The target is an HTH gntR-type domain-containing protein from bacteria: MLLLDHKSRLPIYTQLYQEILRLSALGAMVPGEQLPSVRALAQELGVNPNTVQKAYQLLEHDGYICSVPGKGSFLCDMGDEAAKKKREAEQALEHAIRSALENAVSPDEIRALVERILTGGEAT

The starting antibody Fv, with each chain numbered sequentially, is: VH: QVQLVQSGAEVKKPGASVKVSCKASGYTFPDHDIHWVRQAPGQGLEWMGYILAKLNYIKYNEKFKGKATMTSDTSASTAYMELSSLRSDDTAVYYCARADSNKDGVFLYWGQGTTVTVSS VL: DIVMTQSPSTLSASVGDRVTITCKASQSVEKAVAWYQQKPGKAPKLLISDASSLQSGVPSRFSGSGSGTEFTLTISSLQPDDFATYFCQQNFTWHATFGQGTKLEIK

All structures and binding effects described here come from computation, not from experiment.

## Candidate 1: light-chain F92Y and W94Q

Together, F92Y and W94Q in light-chain CDR-L3 are predicted to make the antibody bind more tightly than the start. Light-chain F92 only grazes target N48, P49 and N50, whereas tyrosine settles against P49. Light-chain W94 hydrogen-bonds through its backbone to target N50; glutamine instead lies against target K54 and hydrogen-bonds to Q57. Heavy-chain Y57 also engages target Q57.

A flexible amide may suit this polar helix face better than a bulky indole, but neither change can be credited alone. Both carry forward in the running best.

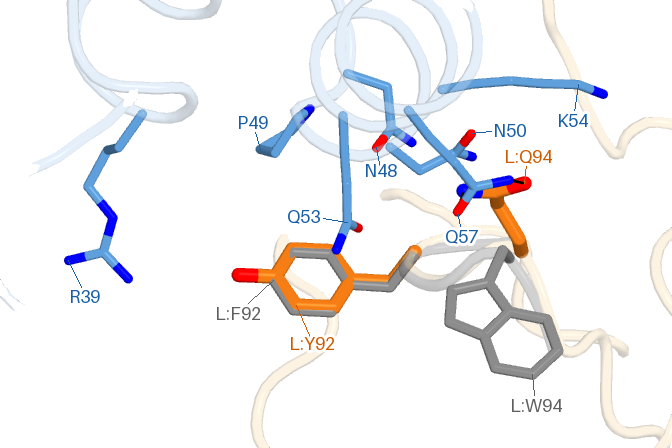
Light-chain F92Y and W94Q are shown with old side chains in gray, new ones in orange, and target residues, including P49, N50, K54 and Q57, in blue. Only one of the repeated predictions is pictured each time, with dashes for its possible hydrogen bonds; a bond that most other predictions lack is treated as absent in the text.

## Candidate 2: heavy-chain L55K

With L55K in heavy-chain CDR-H2, the candidate is predicted to bind more tightly than the running best. Leucine rests against target Y17 and L58. Lysine gives up L58 but stays against Y17, hydrogen-bonds to it and forms a salt bridge with target D62. The gain probably reflects lysine's pairing of a nonpolar stem with a charged tip.

Elsewhere, heavy-chain D104 leaves target K54, losing that salt bridge, and gains hydrogen bonds to N50 and T51. L55K is kept.

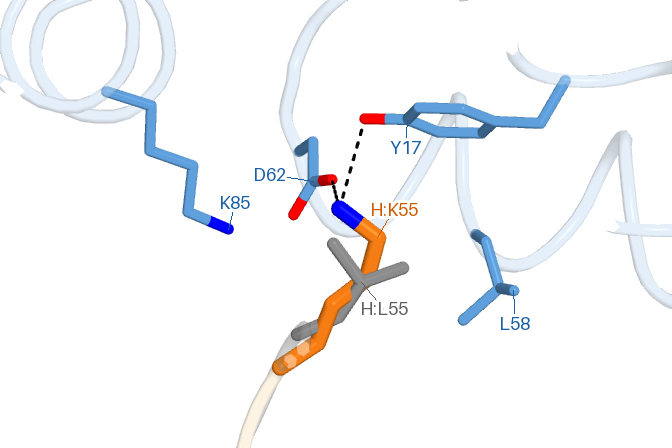
Heavy-chain L55K is shown with target Y17, L58, D62 and K85.

## Candidate 3: light-chain A32L

A32L in light-chain CDR-L1 gives weaker predicted binding. Alanine hardly reaches target N48, and leucine makes fuller contact with it. However, light-chain Y92 loses its contact with target P49, and both Y92 and heavy-chain D104 lose backbone hydrogen bonds to target N50. The branched side chain may unsettle its neighbors by more than its own contact repays. The change is dropped.

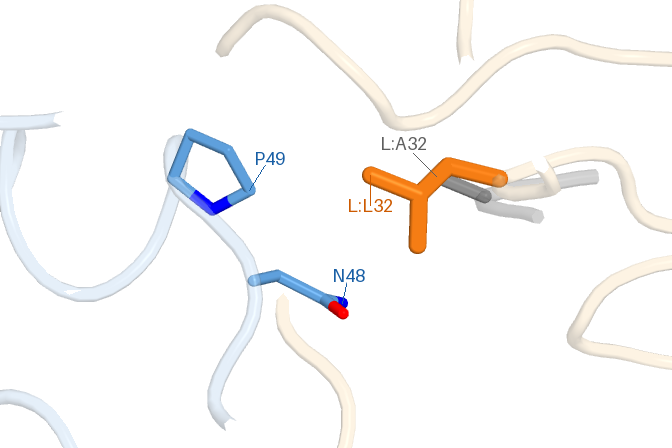
Light-chain A32L appears beside target N48 and P49.

## Candidate 4: heavy-chain Y57F and light-chain Y92W

This candidate combines heavy-chain Y57F in CDR-H2 with light-chain Y92W in CDR-L3 and is predicted to bind about as tightly as the running best. Heavy-chain F57 keeps the tyrosine's contacts with target L58 and H61 and adds Q57. Light-chain W92 preserves the contact with target P49 and the backbone hydrogen bond to N50, while light-chain N91 loses its bond to target N48. Both positions seem to tolerate another aromatic ring, although opposing effects could be cancelling. Neither change is kept.

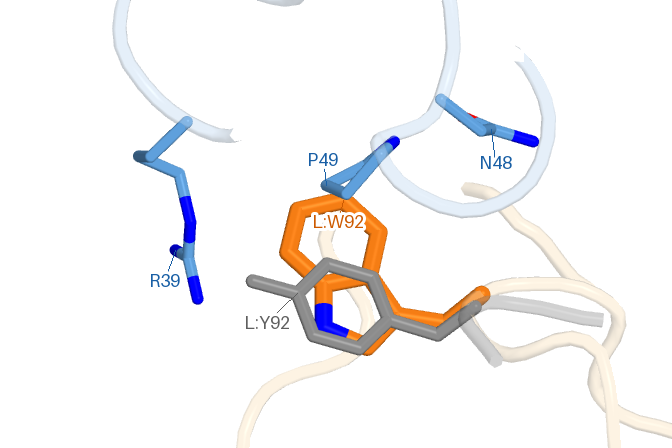
Light-chain Y92W is drawn with target R39, N48 and P49.

## Candidate 5: heavy-chain D33W

The candidate carrying D33W in heavy-chain CDR-H1 is predicted to bind far more weakly. Aspartate touches and hydrogen-bonds to target Y13 and forms a salt bridge with K54. The tryptophan variant cannot be placed reliably on the target, so its contacts are unknown. Losing the negative charge and forcing a large ring into a polar site are both plausible causes. D33 stays.

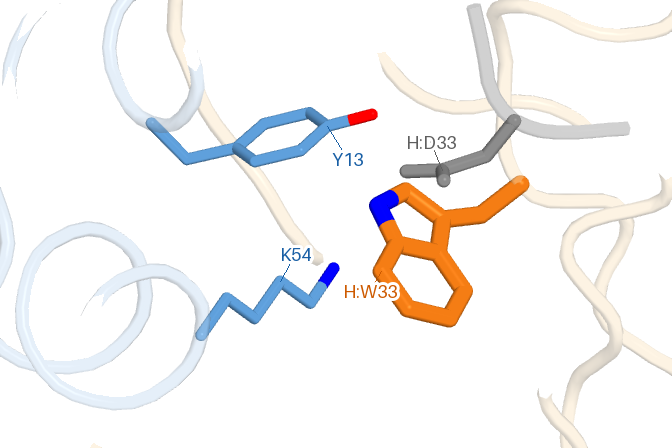
Heavy-chain D33W is shown with target Y13 and K54.

## Candidate 6: heavy-chain H32Q

H32Q, next door in heavy-chain CDR-H1, leaves predicted binding essentially unchanged. Histidine and glutamine each hydrogen-bond to the backbone of target R9 and sit against P11 in the same loop. They place polar groups at a similar reach, which probably lets either do the job. The running best retains histidine.

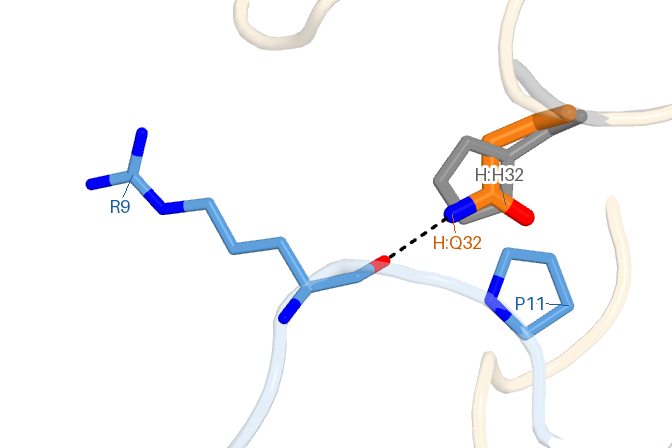
Heavy-chain H32Q appears with target R9 and P11.

## Candidate 7: light-chain E30F

With E30F in light-chain CDR-L1, the antibody is predicted to bind more weakly. Glutamate only brushes target P49, and phenylalanine finds no consistent partner on the target. These contacts do not explain the loss, though a charged group may be more comfortable than a hydrophobic ring at the rim of the interface. E30 stays.

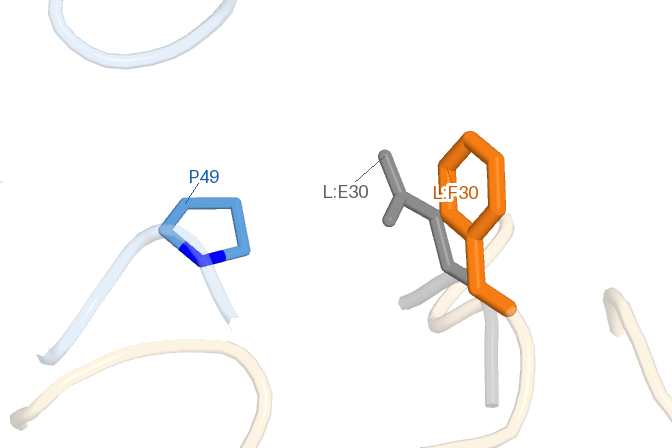
Light-chain E30F is drawn with target P49.

## Candidate 8: heavy-chain D104N and G105Y

Pairing D104N with G105Y in heavy-chain CDR-H3 makes predicted binding much weaker. In the running best, D104 lies against target Y13 and T51, hydrogen-bonds to T51, and bonds through its backbone to N50. G105 just skims target N50.

The variant yields no trustworthy model of the complex. Asparagine removes a charge, while tyrosine adds bulk and restricts a backbone that glycine leaves flexible. Either could disrupt the loop, and their effects cannot be separated here. Both are dropped.

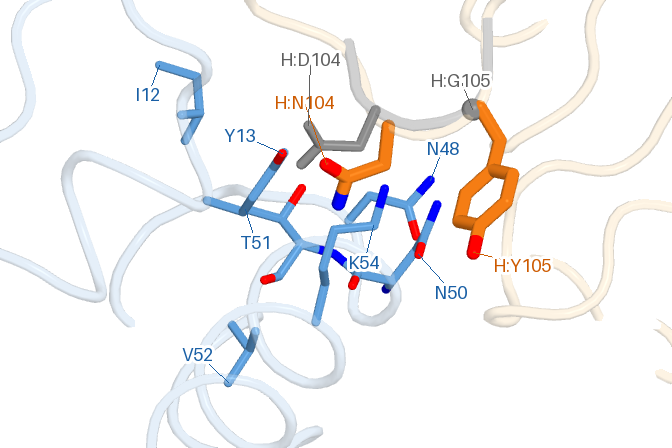
Heavy-chain D104N and G105Y are laid onto the earlier design's pose, among target residues including Y13, N50, T51 and K54.

## Candidate 9: light-chain E30Y

The light-chain E30Y candidate is predicted to bind more weakly than the running best. Glutamate's glancing contact with target P49 disappears, and tyrosine, like phenylalanine, makes no lasting contact in its place. The contacts again offer little explanation, but the two results suggest that losing the charge or adding a ring is unfavorable here, with or without a hydroxyl. Glutamate is retained.

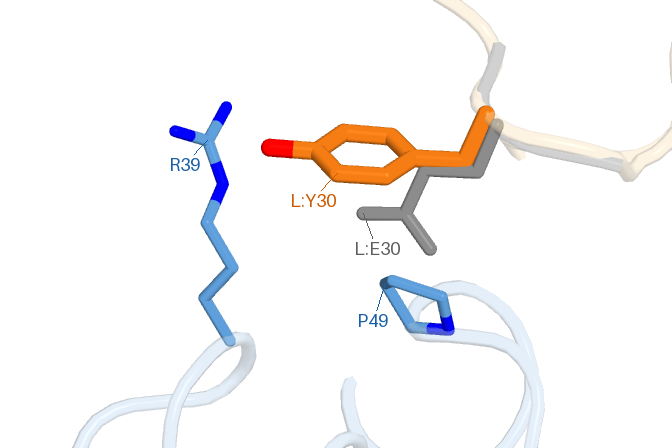
Light-chain E30Y is shown with target R39 and P49.

## Candidate 10: heavy-chain N102I

N102I in heavy-chain CDR-H3 weakens predicted binding. Asparagine rests against target H6 and hydrogen-bonds to its backbone. Isoleucine touches both H6 and I12, but its side chain cannot make that bond. Meanwhile, heavy-chain D104 moves from target T51 back to a salt bridge with K54. The added nonpolar contact seems not to make up for the lost hydrogen bonding, and the change is dropped.

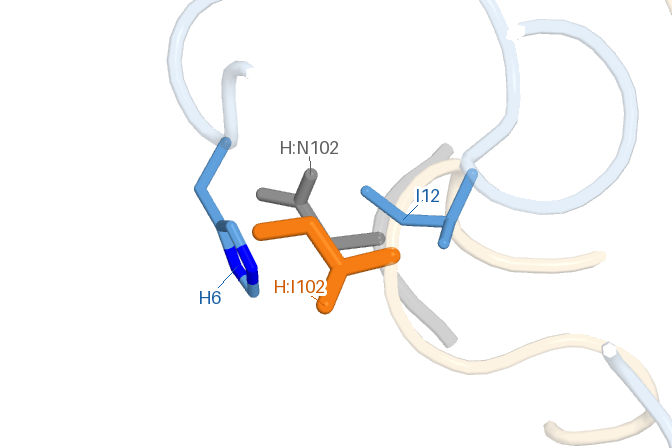
Heavy-chain N102I appears beside target H6 and I12.

## Candidate 11: light-chain A32Y

With A32Y in light-chain CDR-L1, the candidate is predicted to bind more tightly. Where alanine scarcely meets target N48, tyrosine lies against both N48 and P49. Heavy-chain K55 also makes closer contact with target D62, although light-chain Y92 loses its backbone hydrogen bond to target N50.

Size alone is an unlikely explanation, because leucine here weakens predicted binding. A flat ring that extends to the proline probably fits this loop better, as aromatic rings often stack well with proline. A32Y joins the running best.

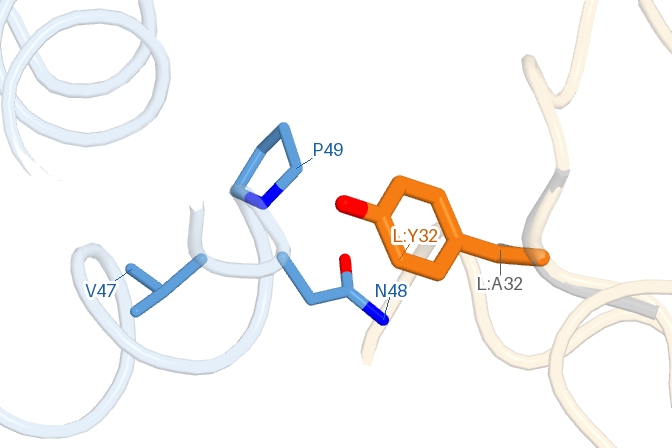
Light-chain A32Y is shown with target V47, N48 and P49, with the old binder laid onto the new pose.

## Candidate 12: heavy-chain N102I revisited

Made on the running best that now carries light-chain Y32, heavy-chain N102I is again predicted to bind more weakly. Isoleucine once more trades the hydrogen bond to the backbone of target H6 for contact with I12. This time heavy-chain D104 gains contact with target K54 without giving up T51. The missing bond to H6 is common to both candidates, which makes it the likelier cause. N102 stays.

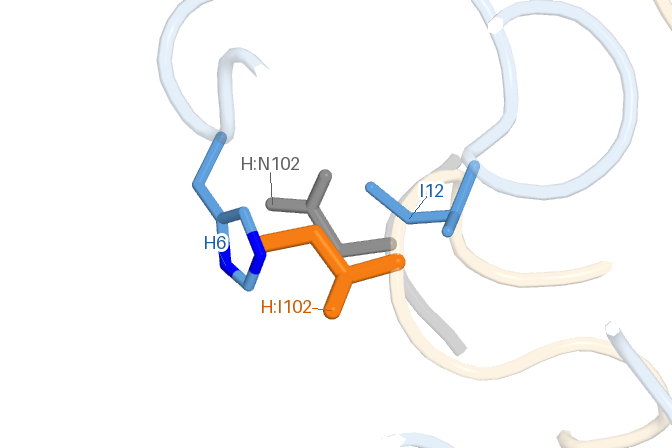
Heavy-chain N102I is drawn with target H6 and I12.

## Candidate 13: heavy-chain S101D and light-chain N91S

Heavy-chain S101D in CDR-H3 and light-chain N91S in CDR-L3 together leave predicted binding about the same. Heavy-chain S101 shares a backbone hydrogen bond with target I12; aspartate loses it but meets target R9 in a salt bridge. Light-chain S91 keeps asparagine's bonds to target N48 and N50, which makes sense because they come from the antibody's backbone. Heavy-chain D33 also gains contact with target Y13. The new interactions may simply offset the lost one, and neither change carries forward.

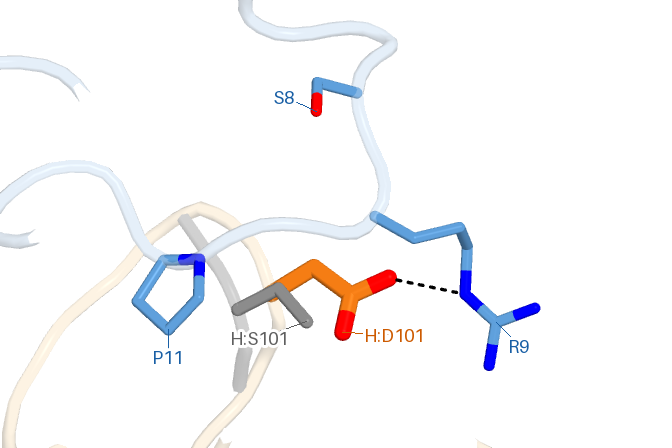
Heavy-chain S101D appears with target S8, R9 and P11.

## Candidate 14: heavy-chain Y50K and light-chain Y32Q

With heavy-chain Y50K in CDR-H2 and light-chain Y32Q in CDR-L1, the antibody is predicted to bind far more weakly. Beforehand, heavy-chain Y50 rests against target K54, and light-chain Y32 against target N48 and P49. The variant's placement is too uncertain to assign contacts. A lysine beside target K54 could be repelled, and both aromatic surfaces are gone, but this candidate alone cannot divide the blame. Neither change is kept.

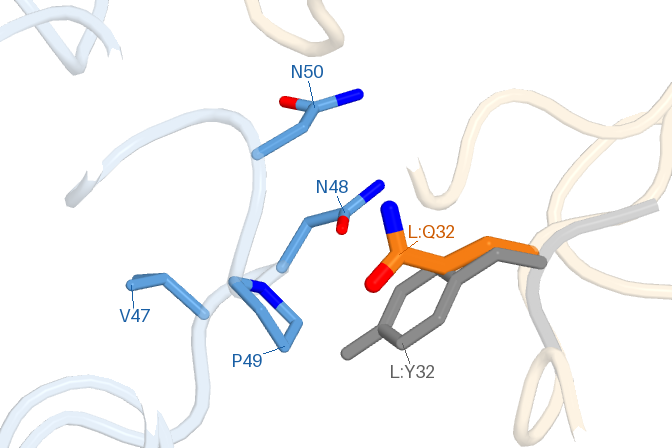
Light-chain Y32Q is laid onto the earlier design's pose beside target V47, N48, P49 and N50.

## Candidate 15: light-chain Y32Q

On its own, light-chain Y32Q gives weaker predicted binding than the running best. Glutamine keeps the contact with target N48 and adds a hydrogen bond to it, but no longer reaches P49. This supports the idea that the ring's fit against the proline matters. The loss is smaller than in candidate 14, suggesting that heavy-chain Y50K does additional harm there. Y32 stays.

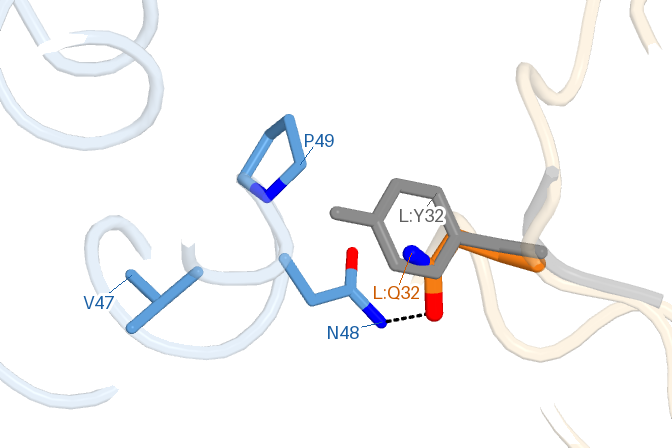
Light-chain Y32Q is shown with target V47, N48 and P49.

## The overall best

Candidate 11 ranks highest, combining heavy-chain L55K with light-chain A32Y, F92Y and W94Q. It is predicted to bind far more tightly than the start, and its interface is modelled with confidence.

Its sequence is: VH: QVQLVQSGAEVKKPGASVKVSCKASGYTFPDHDIHWVRQAPGQGLEWMGYILAKKNYIKYNEKFKGKATMTSDTSASTAYMELSSLRSDDTAVYYCARADSNKDGVFLYWGQGTTVTVSS VL: DIVMTQSPSTLSASVGDRVTITCKASQSVEKYVAWYQQKPGKAPKLLISDASSLQSGVPSRFSGSGSGTEFTLTISSLQPDDFATYFCQQNYTQHATFGQGTKLEIK

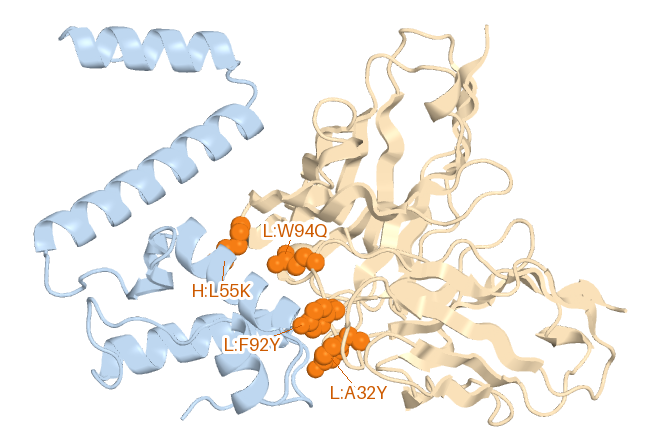
The whole final complex is shown with the target in pale blue, the antibody in pale orange, and side chains that differ from the start as orange spheres.

## What this target wants

Along the target's helices, the predictions favor complementary charges and polar groups: heavy-chain D33 for target Y13 and K54, heavy-chain K55 for target Y17 and D62, and heavy-chain D104 for target Y13 and T51. Light-chain Q94 meets target K54 and Q57, though it is tested only together with F92Y. Aromatic and nonpolar side chains at heavy-chain Y50, L52 and Y57 cover target K54, L58 and H61.

Around target N48 and P49, the predictions favor aromatic rings at light-chain 32 and 92; in the final model, Y92 also hydrogen-bonds to target R39. The target loop from H6 to P11 appears to suit side chains that hydrogen-bond to its backbone, namely asparagine at heavy-chain 102 and histidine or glutamine at heavy-chain 32.

In the heavy chain, the predictions argue against tryptophan at 33, isoleucine at 102, the D104N and G105Y pair, and probably lysine at 50. In the light chain, they disfavor phenylalanine or tyrosine at 30, and leucine or glutamine at 32. Any added contact has to be weighed against the interactions it displaces.